# Mutating a minibinder against a rhodanese domain-containing protein

The target is a rhodanese domain-containing protein from Pseudomonadota.

Target sequence: MTLELAERPTLALLEAARAKAAEAGLPYAGGLSPQDAWALVQAGDAVLVDVRTAEERKFVGLVPDSLHVAWATGTSLTRNPRFVRELEAKTGKDAVVLLLCRSGNRSALAAEAAAKAGFTQVFNVLEGFEGELDGAQRRGASNGWRFHGLPWIQD

Starting binder: MSKYEELKKLIKEVEKILSAEQADYLYWLLEYAQQGNEEAFDVGKRMIEEIKKKYEEKNGKSIKNQ

Predicted complex (target, then binder):
Amino acid sequence: MTLELAERPTLALLEAARAKAAEAGLPYAGGLSPQDAWALVQAGDAVLVDVRTAEERKFVGLVPDSLHVAWATGTSLTRNPRFVRELEAKTGKDAVVLLLCRSGNRSALAAEAAAKAGFTQVFNVLEGFEGELDGAQRRGASNGWRFHGLPWIQD
Amino acid sequence: MSKYEELKKLIKEVEKILSAEQADYLYWLLEYAQQGNEEAFDVGKRMIEEIKKKYEEKNGKSIKNQ
């Protein structure tokens, strides 16, 4: 633990996530809880990118000032073939990039695709924006960005 | 029949040809249609129509003839 890490405690969040990812053999830099992801964004240490559809953002809300690069698009919902190129245009390959989807699944796939294309610091936001369905088939009652009271707006 | 029930029926008509992501997204739209969101119904219906169209063009037959 360096003096720099002691002075910037959010960097310790990235180091912990990388250590867990390395141990688990993940094909991207790591996973972060919504709370840790927000702390990094607030500190100016990471860029938050929403990979959900435009309809999801419209229907359920979005994180203010987040970037948007859809993982899947079109009427029949197919992979965005320009995803990596669009992401790179908005962030660059060396930025600390946090990918956010509905529940964490699509953003893990997107993080893997970005890492394979040469992104060195791409992380998945665990739990996603809305969270997972619970045992009563309710979404957002147990986890997710909104469940934790993190900032969001209905635009 | 409600728009929720109509969308649910439409999803079942194409269920065998949906990818996992398409199914997940359509059931998410169904959650919002159940809450009365008419745009979620419209998006879901149009998505199913496009999936059926692409399937018929690729395979030369209707889903209904399974």

All structures and outcomes described here are computed predictions, plausible but untested by experiment.

## Step 1: I63K

Following I63K, the target is predicted to be bound worse than by the starting binder, which remains the parent. Binder position 63 lies in a loop and has no lasting target contact as either isoleucine or lysine. The effect appears indirect: binder W28 loses its hydrogen bond and packing with target E130, and binder E31 loses its salt bridge to target R139.

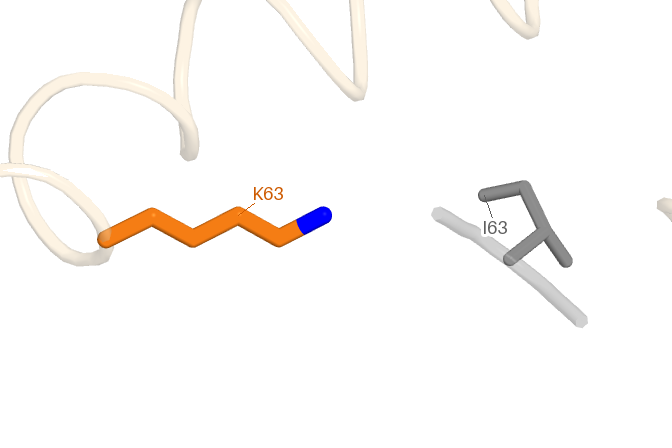
I63K, with the old binder laid onto the new pose, the old side chain gray and the new one orange; target residues, blue in close-ups, are too distant to be drawn here. Dashes in these pictures mark polar contacts in a single prediction; the text goes by what most predictions agree on, which may be fewer bonds.

## Step 2: S2D/L29A/M47F

With S2D/L29A/M47F, the binder is expected to bind far less avidly, and the parent stays. The variant has no reliable placement on the target. In the parent, loop residue S2 makes no stable contact, L29 on helix 2 rests against target F59, and M47 on helix 3 lies across target T75, S76 and L77. Alanine removes hydrophobic surface, and a rigid ring may fit that target loop less well than flexible methionine, but the effects cannot be separated.

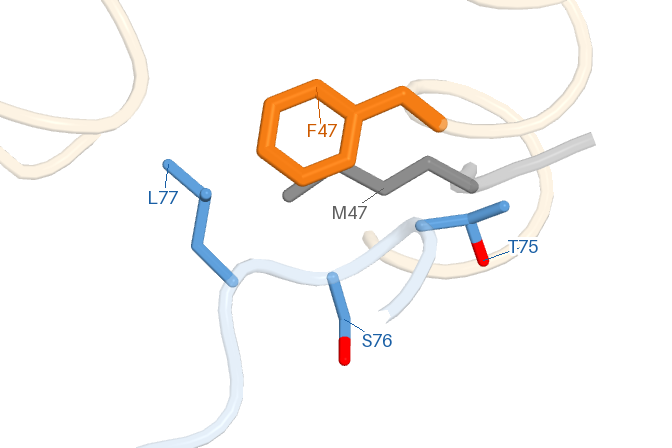
M47F with target T75, S76 and L77.

## Step 3: W28Y/E50N

In simulations of the complex, W28Y/E50N is predicted to bind far less favorably than the parent and is dropped. The parent's W28, on helix 2, sits among target E56, F59, R102 and E130 and hydrogen-bonds to E130. Its E50, on helix 3, leans on target T75 and S76. Tyrosine repositions the polar group, while asparagine is shorter than glutamate and uncharged. No convincing complex emerges, and either change could be responsible.

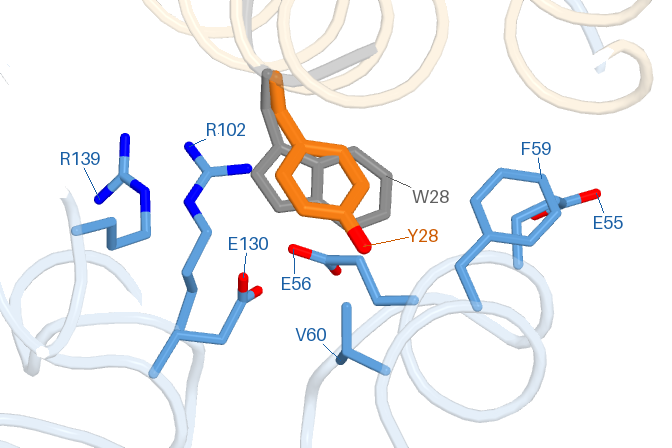
W28Y laid onto the parent's pose, with target E56, F59, R102 and E130 among the residues drawn.

## Step 4: Y27E

After Y27E, predicted binding is worse than the parent's, so the mutation is not kept. Neither side chain at this helix 2 position holds a contact with the target. Binder D24 gains a salt bridge to target R139 as binder E31 loses its own, and binder W28 no longer rests against target E130. The added charge may reshuffle the neighboring acids without finding a partner itself.

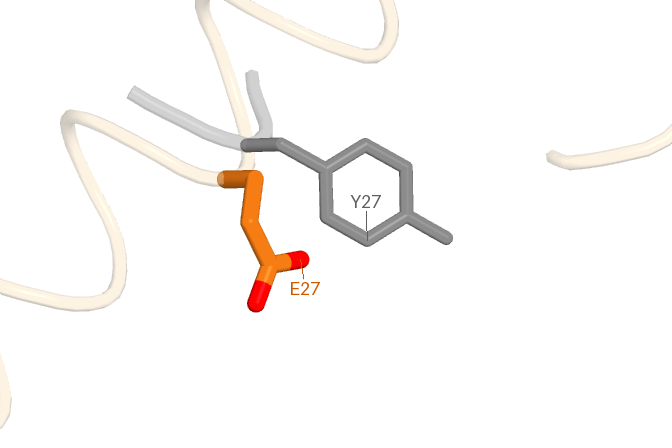
Y27E, with no target residue near enough to draw.

## Step 5: E21Y

With E21Y, the binder is predicted to bind less avidly, and the parent stands. Binder E21, on helix 2, only grazes target W71, L77 and R106. Tyrosine settles against target A72, L77 and R106 and hydrogen-bonds to R106. However, binder W28 lets go of target E130, and binder E31 of target R139. The local gain may come at the expense of the fit farther along the helix.

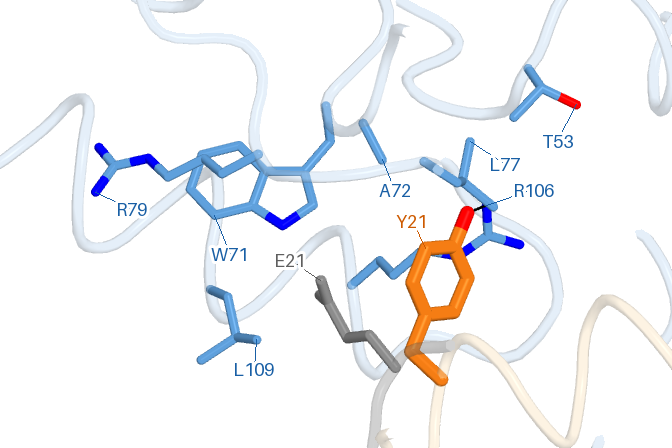
E21Y among target residues including W71, A72, L77 and R106.

## Step 6: V43I/K54R

The modelled V43I/K54R variant binds less favorably than the parent and is set aside. On binder helix 3, I43 keeps valine's contact with target E55 and adds target F59, while R54 preserves the hydrogen bond to target S76. On helix 2, W28 parts from target E130, and D24 replaces E31 as the partner of target R139. Neither mutation can be blamed individually here.

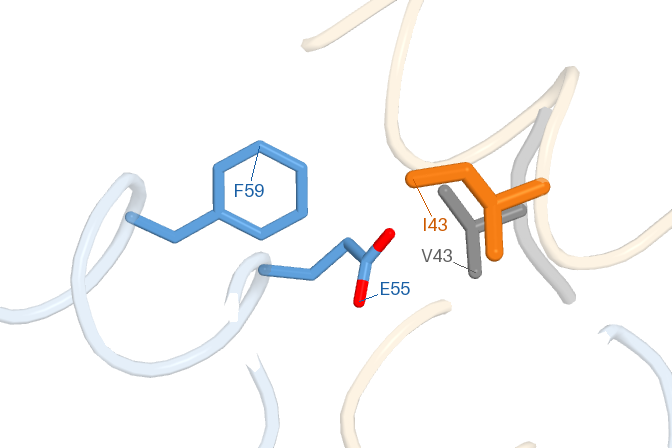
V43I with target E55 and F59.

## Step 7: W28F

Following W28F, the target is predicted to be bound better, and this variant becomes the parent. Binder F28 stays against target E56 and F59 and reaches V60, giving up tryptophan's contacts with R102 and E130. A compact, wholly nonpolar ring may suit the hydrophobic target patch at F59 and V60 better.

The salt bridge from binder E31 to target R139 also disappears, as does the contact of binder I51 with target S76. Since the design improves without the E130 and R139 contacts, their loss alone is a doubtful explanation for the earlier setbacks.

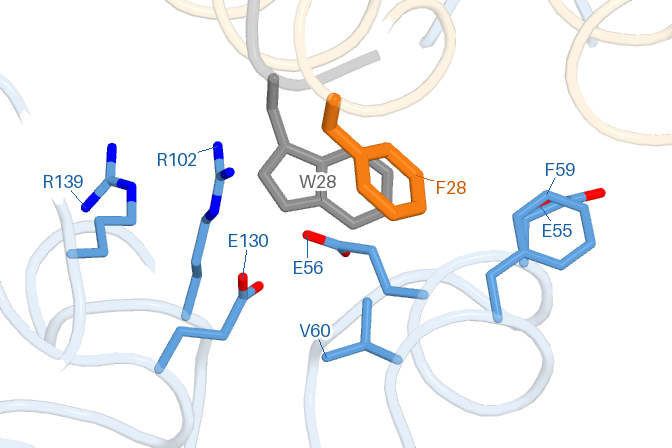
W28F among target residues including E56, F59, V60, R102 and E130.

## Step 8: F28I

With F28I, the binder is expected to bind far less avidly, so F28 is retained. The phenyl ring lies against target E56, F59 and V60, whereas the isoleucine variant finds no dependable binding position. Hydrophobicity alone seems insufficient: a short, β-branched side chain probably lacks the reach and flat face that this site needs.

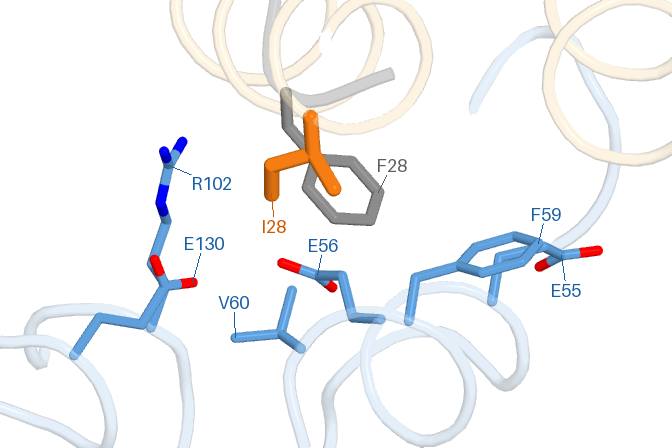
F28I among target residues including E56, F59 and V60.

## Step 9: Q22G/Y32F/E39A

As modelled, Q22G/Y32F/E39A binds far less favorably than the parent and is discarded. Its placement on the target is uncertain. In the parent, Q22 hydrogen-bonds to the backbone of target S76, Y32 covers target F59 and V60, and E39 forms a salt bridge with target K58. The mutations remove an amide, a hydroxyl and a charge, and glycine may also loosen helix 2. Their individual costs are unresolved.

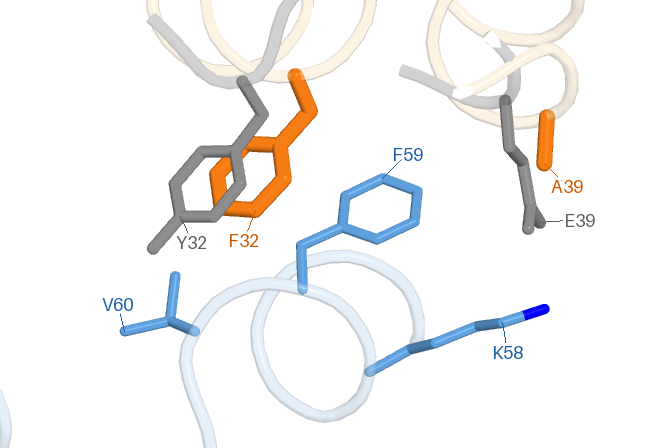
Y32F and E39A with target K58, F59 and V60.

## Step 10: E39M

After E39M, predicted binding is far worse, and the parent is unchanged. Binder E39, on helix 3, lies along target K58 and F59 and pairs with the lysine's charge. Methionine could offer similar packing but no salt bridge, and the variant yields no trustworthy complex. This single mutation suggests that the carboxylate matters.

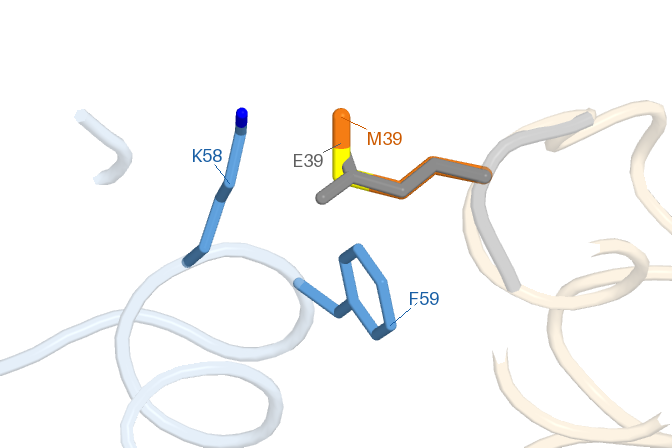
E39M with target K58 and F59.

## Step 11: D24E

With D24E, the binder is predicted to bind more avidly, and the mutation joins W28F in the new parent. In the W28F background, binder D24 on helix 2 only brushes target R102 and R139. Glutamate forms salt bridges with both. The charge is the same, so the gain probably comes from the extra methylene carrying it closer to the arginines.

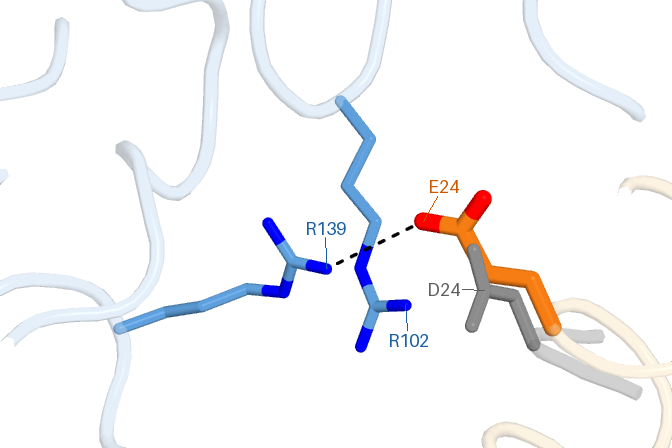
D24E with target R102 and R139.

## Step 12: Q22L/Y25M/V43R

The modelled Q22L/Y25M/V43R variant binds far less favorably than the parent and is not kept. No well-defined bound arrangement appears. Leucine cannot reproduce binder Q22's hydrogen bond to the backbone of target S76. Methionine lacks the ring and hydroxyl of binder Y25, which nestles against target T53 and L77 and hydrogen-bonds to T53 and E55. Arginine could complement target E55 but is much bulkier than binder V43. Any of these may contribute.

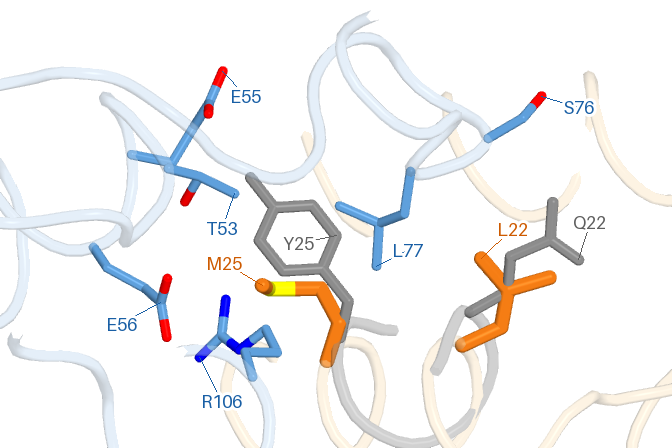
Y25M and Q22L among target residues including T53, E55, S76 and L77.

## Step 13: K54E

Following K54E, the target is predicted to be bound about as well as by the parent, which stays in place. Both lysine and glutamate at this helix 3 position hydrogen-bond to target S76. Serine can donate or accept a hydrogen bond, which may explain why the charge reversal is tolerated.

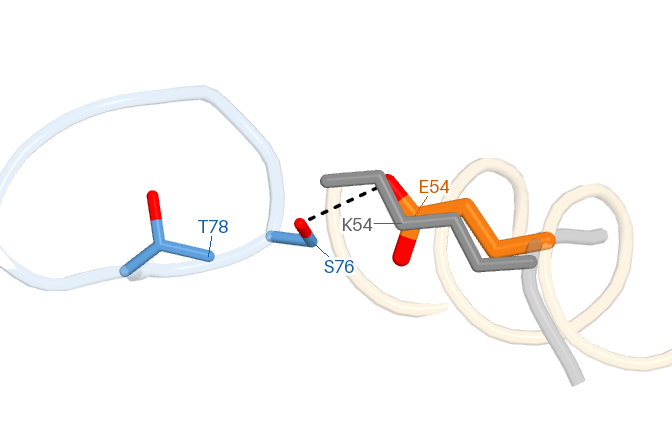
K54E with target S76 and T78.

## Step 14: Y27E

With Y27E, now on the D24E/W28F parent, the binder is expected to bind less avidly, and the mutation is left out. Unlike in step 4, binder E27 forms salt bridges with target R102 and R139. Binder E24 trades its R102 salt bridge for packing and a backbone hydrogen bond there, and also hydrogen-bonds to target S103. On binder helix 3, E39 loses its packing with target K58, and V43 with target E55. Those losses may outweigh the new charge pairs.

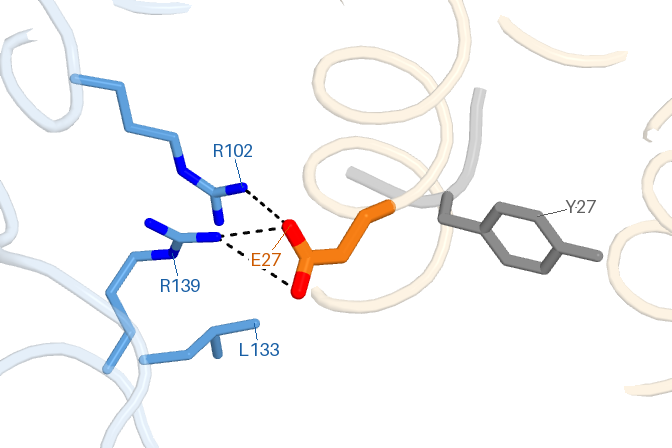
Y27E with target R102, L133 and R139.

## Step 15: V43I

In the computed complex, V43I alone binds far less favorably than the parent and is not adopted. Binder position 43 touches target E55 as either valine or isoleucine, and the contact with target F59 seen in step 6 is absent. The contacts do not explain so large a drop from one added carbon.

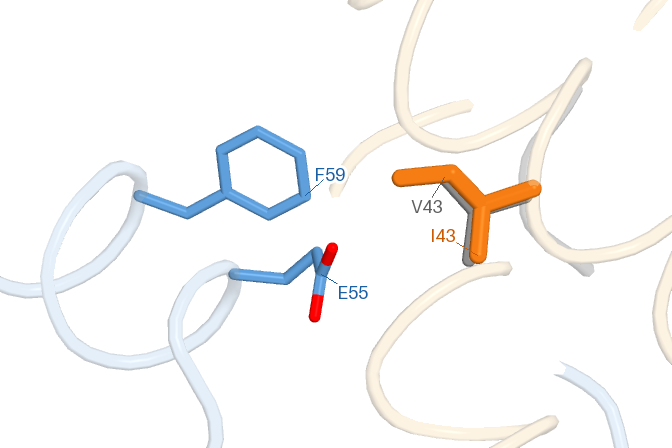
V43I beside target E55 and F59.

## Step 16: D42E

After D42E, predicted binding is about the same, and the parent is retained. Binder position 42, on helix 3, has no persistent target contact with either acid. Unlike at binder position 24, the extra length apparently brings no partner within reach.

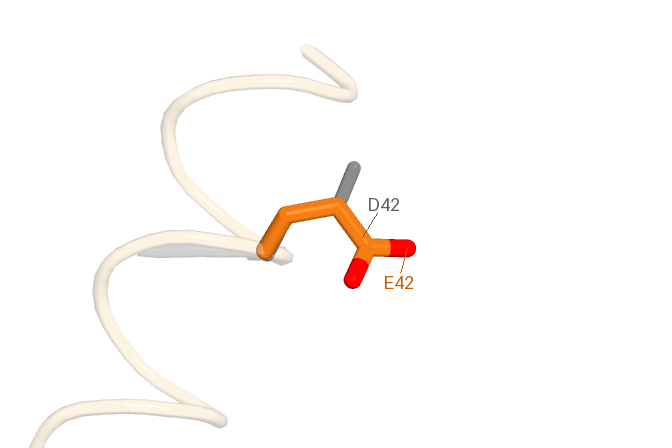
D42E, with no target residue close enough to show.

## Step 17: Y32Q/K54E

With Y32Q/K54E, the binder is predicted to bind more avidly, and both mutations enter the parent. On helix 2, Q32 keeps tyrosine's contact with target F59 but releases V60, while binder E54 maintains the hydrogen bond to target S76. Binder E31 gains a salt bridge to target R102, and binder E24 loses its bridges to target R102 and R139.

K54E alone makes little difference to the same parent in step 13, so the gain points to Y32Q, at least alongside E54. The smaller side chain may let helix 2 settle differently, though the contacts give no clear reason.

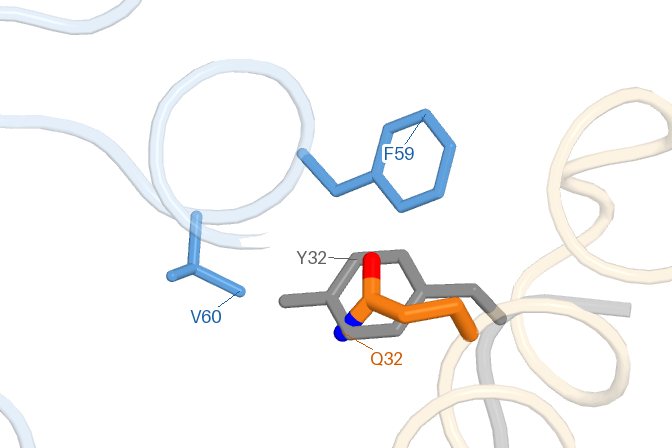
Y32Q with target F59 and V60.

## Step 18: E21I/Y27E/V43I

In simulations of the complex, E21I/Y27E/V43I is predicted to bind more favorably than the parent and is carried forward. Where binder E21 only skims the surface, I21 fits against target L77, R106 and L109, plausibly suiting the leucines and the arginine's aliphatic stem. Binder E27 bridges to target R102 and R139 and touches L133, and binder I43 reaches target F59 as well as E55. Binder E24 now lies against target R102, hydrogen-bonds to S103 and pairs with R106.

In exchange, binder Y25 loses its hydrogen bond to target E55, and packing lapses between binder L29 and target F59 and between binder E39 and target K58. Y27E and V43I are each unfavorable alone on earlier parents and E21I is never tried alone, so the credit belongs to the combination in this background.

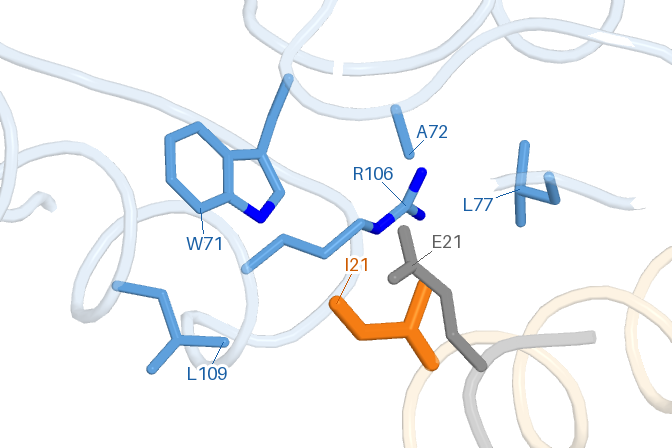
E21I with target W71, A72, L77, R106 and L109.

## Final design

The best design comes from step 18 and carries E21I/D24E/Y27E/W28F/Y32Q/V43I/K54E. It is predicted to bind far better than the starting binder, with a confidently modelled interface.

Final sequence: MSKYEELKKLIKEVEKILSAIQAEYLEFLLEQAQQGNEEAFDIGKRMIEEIKKEYEEKNGKSIKNQ

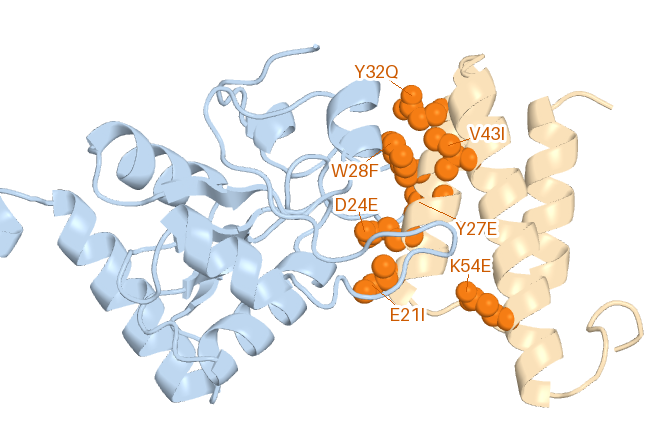
The whole final complex, with the target pale blue, the binder pale orange and side chains that differ from the start as orange spheres.

## What this target wants from a binder

The predictions favor a binder that surrounds target F59 from helices 2 and 3. Phenylalanine does best at binder position 28, meeting target E56, F59 and V60. Glutamine suits binder position 32 beside it, and glutamate at 39 supplies the salt bridge to target K58.

Target R102, R106 and R139 favor acids with enough reach, provided by binder E24, E27 and E31. Around target L77, the favored design places hydrophobic I21, Y25 and M47. Binder Y25 also hydrogen-bonds to target T53, and binder Q22 and E54 to target S76, with position 54 tolerating either lysine or glutamate.

The predictions argue against isoleucine at binder position 28, methionine at 39, tyrosine at 21 and lysine at 63, although the last lies outside the interface. Combinations that replace binder Q22, Y25 or M47 also fare badly. Y27E and V43I are disfavored as lone mutations and succeed only together with E21I on a later parent, so an added contact is best judged by what happens to the whole interface.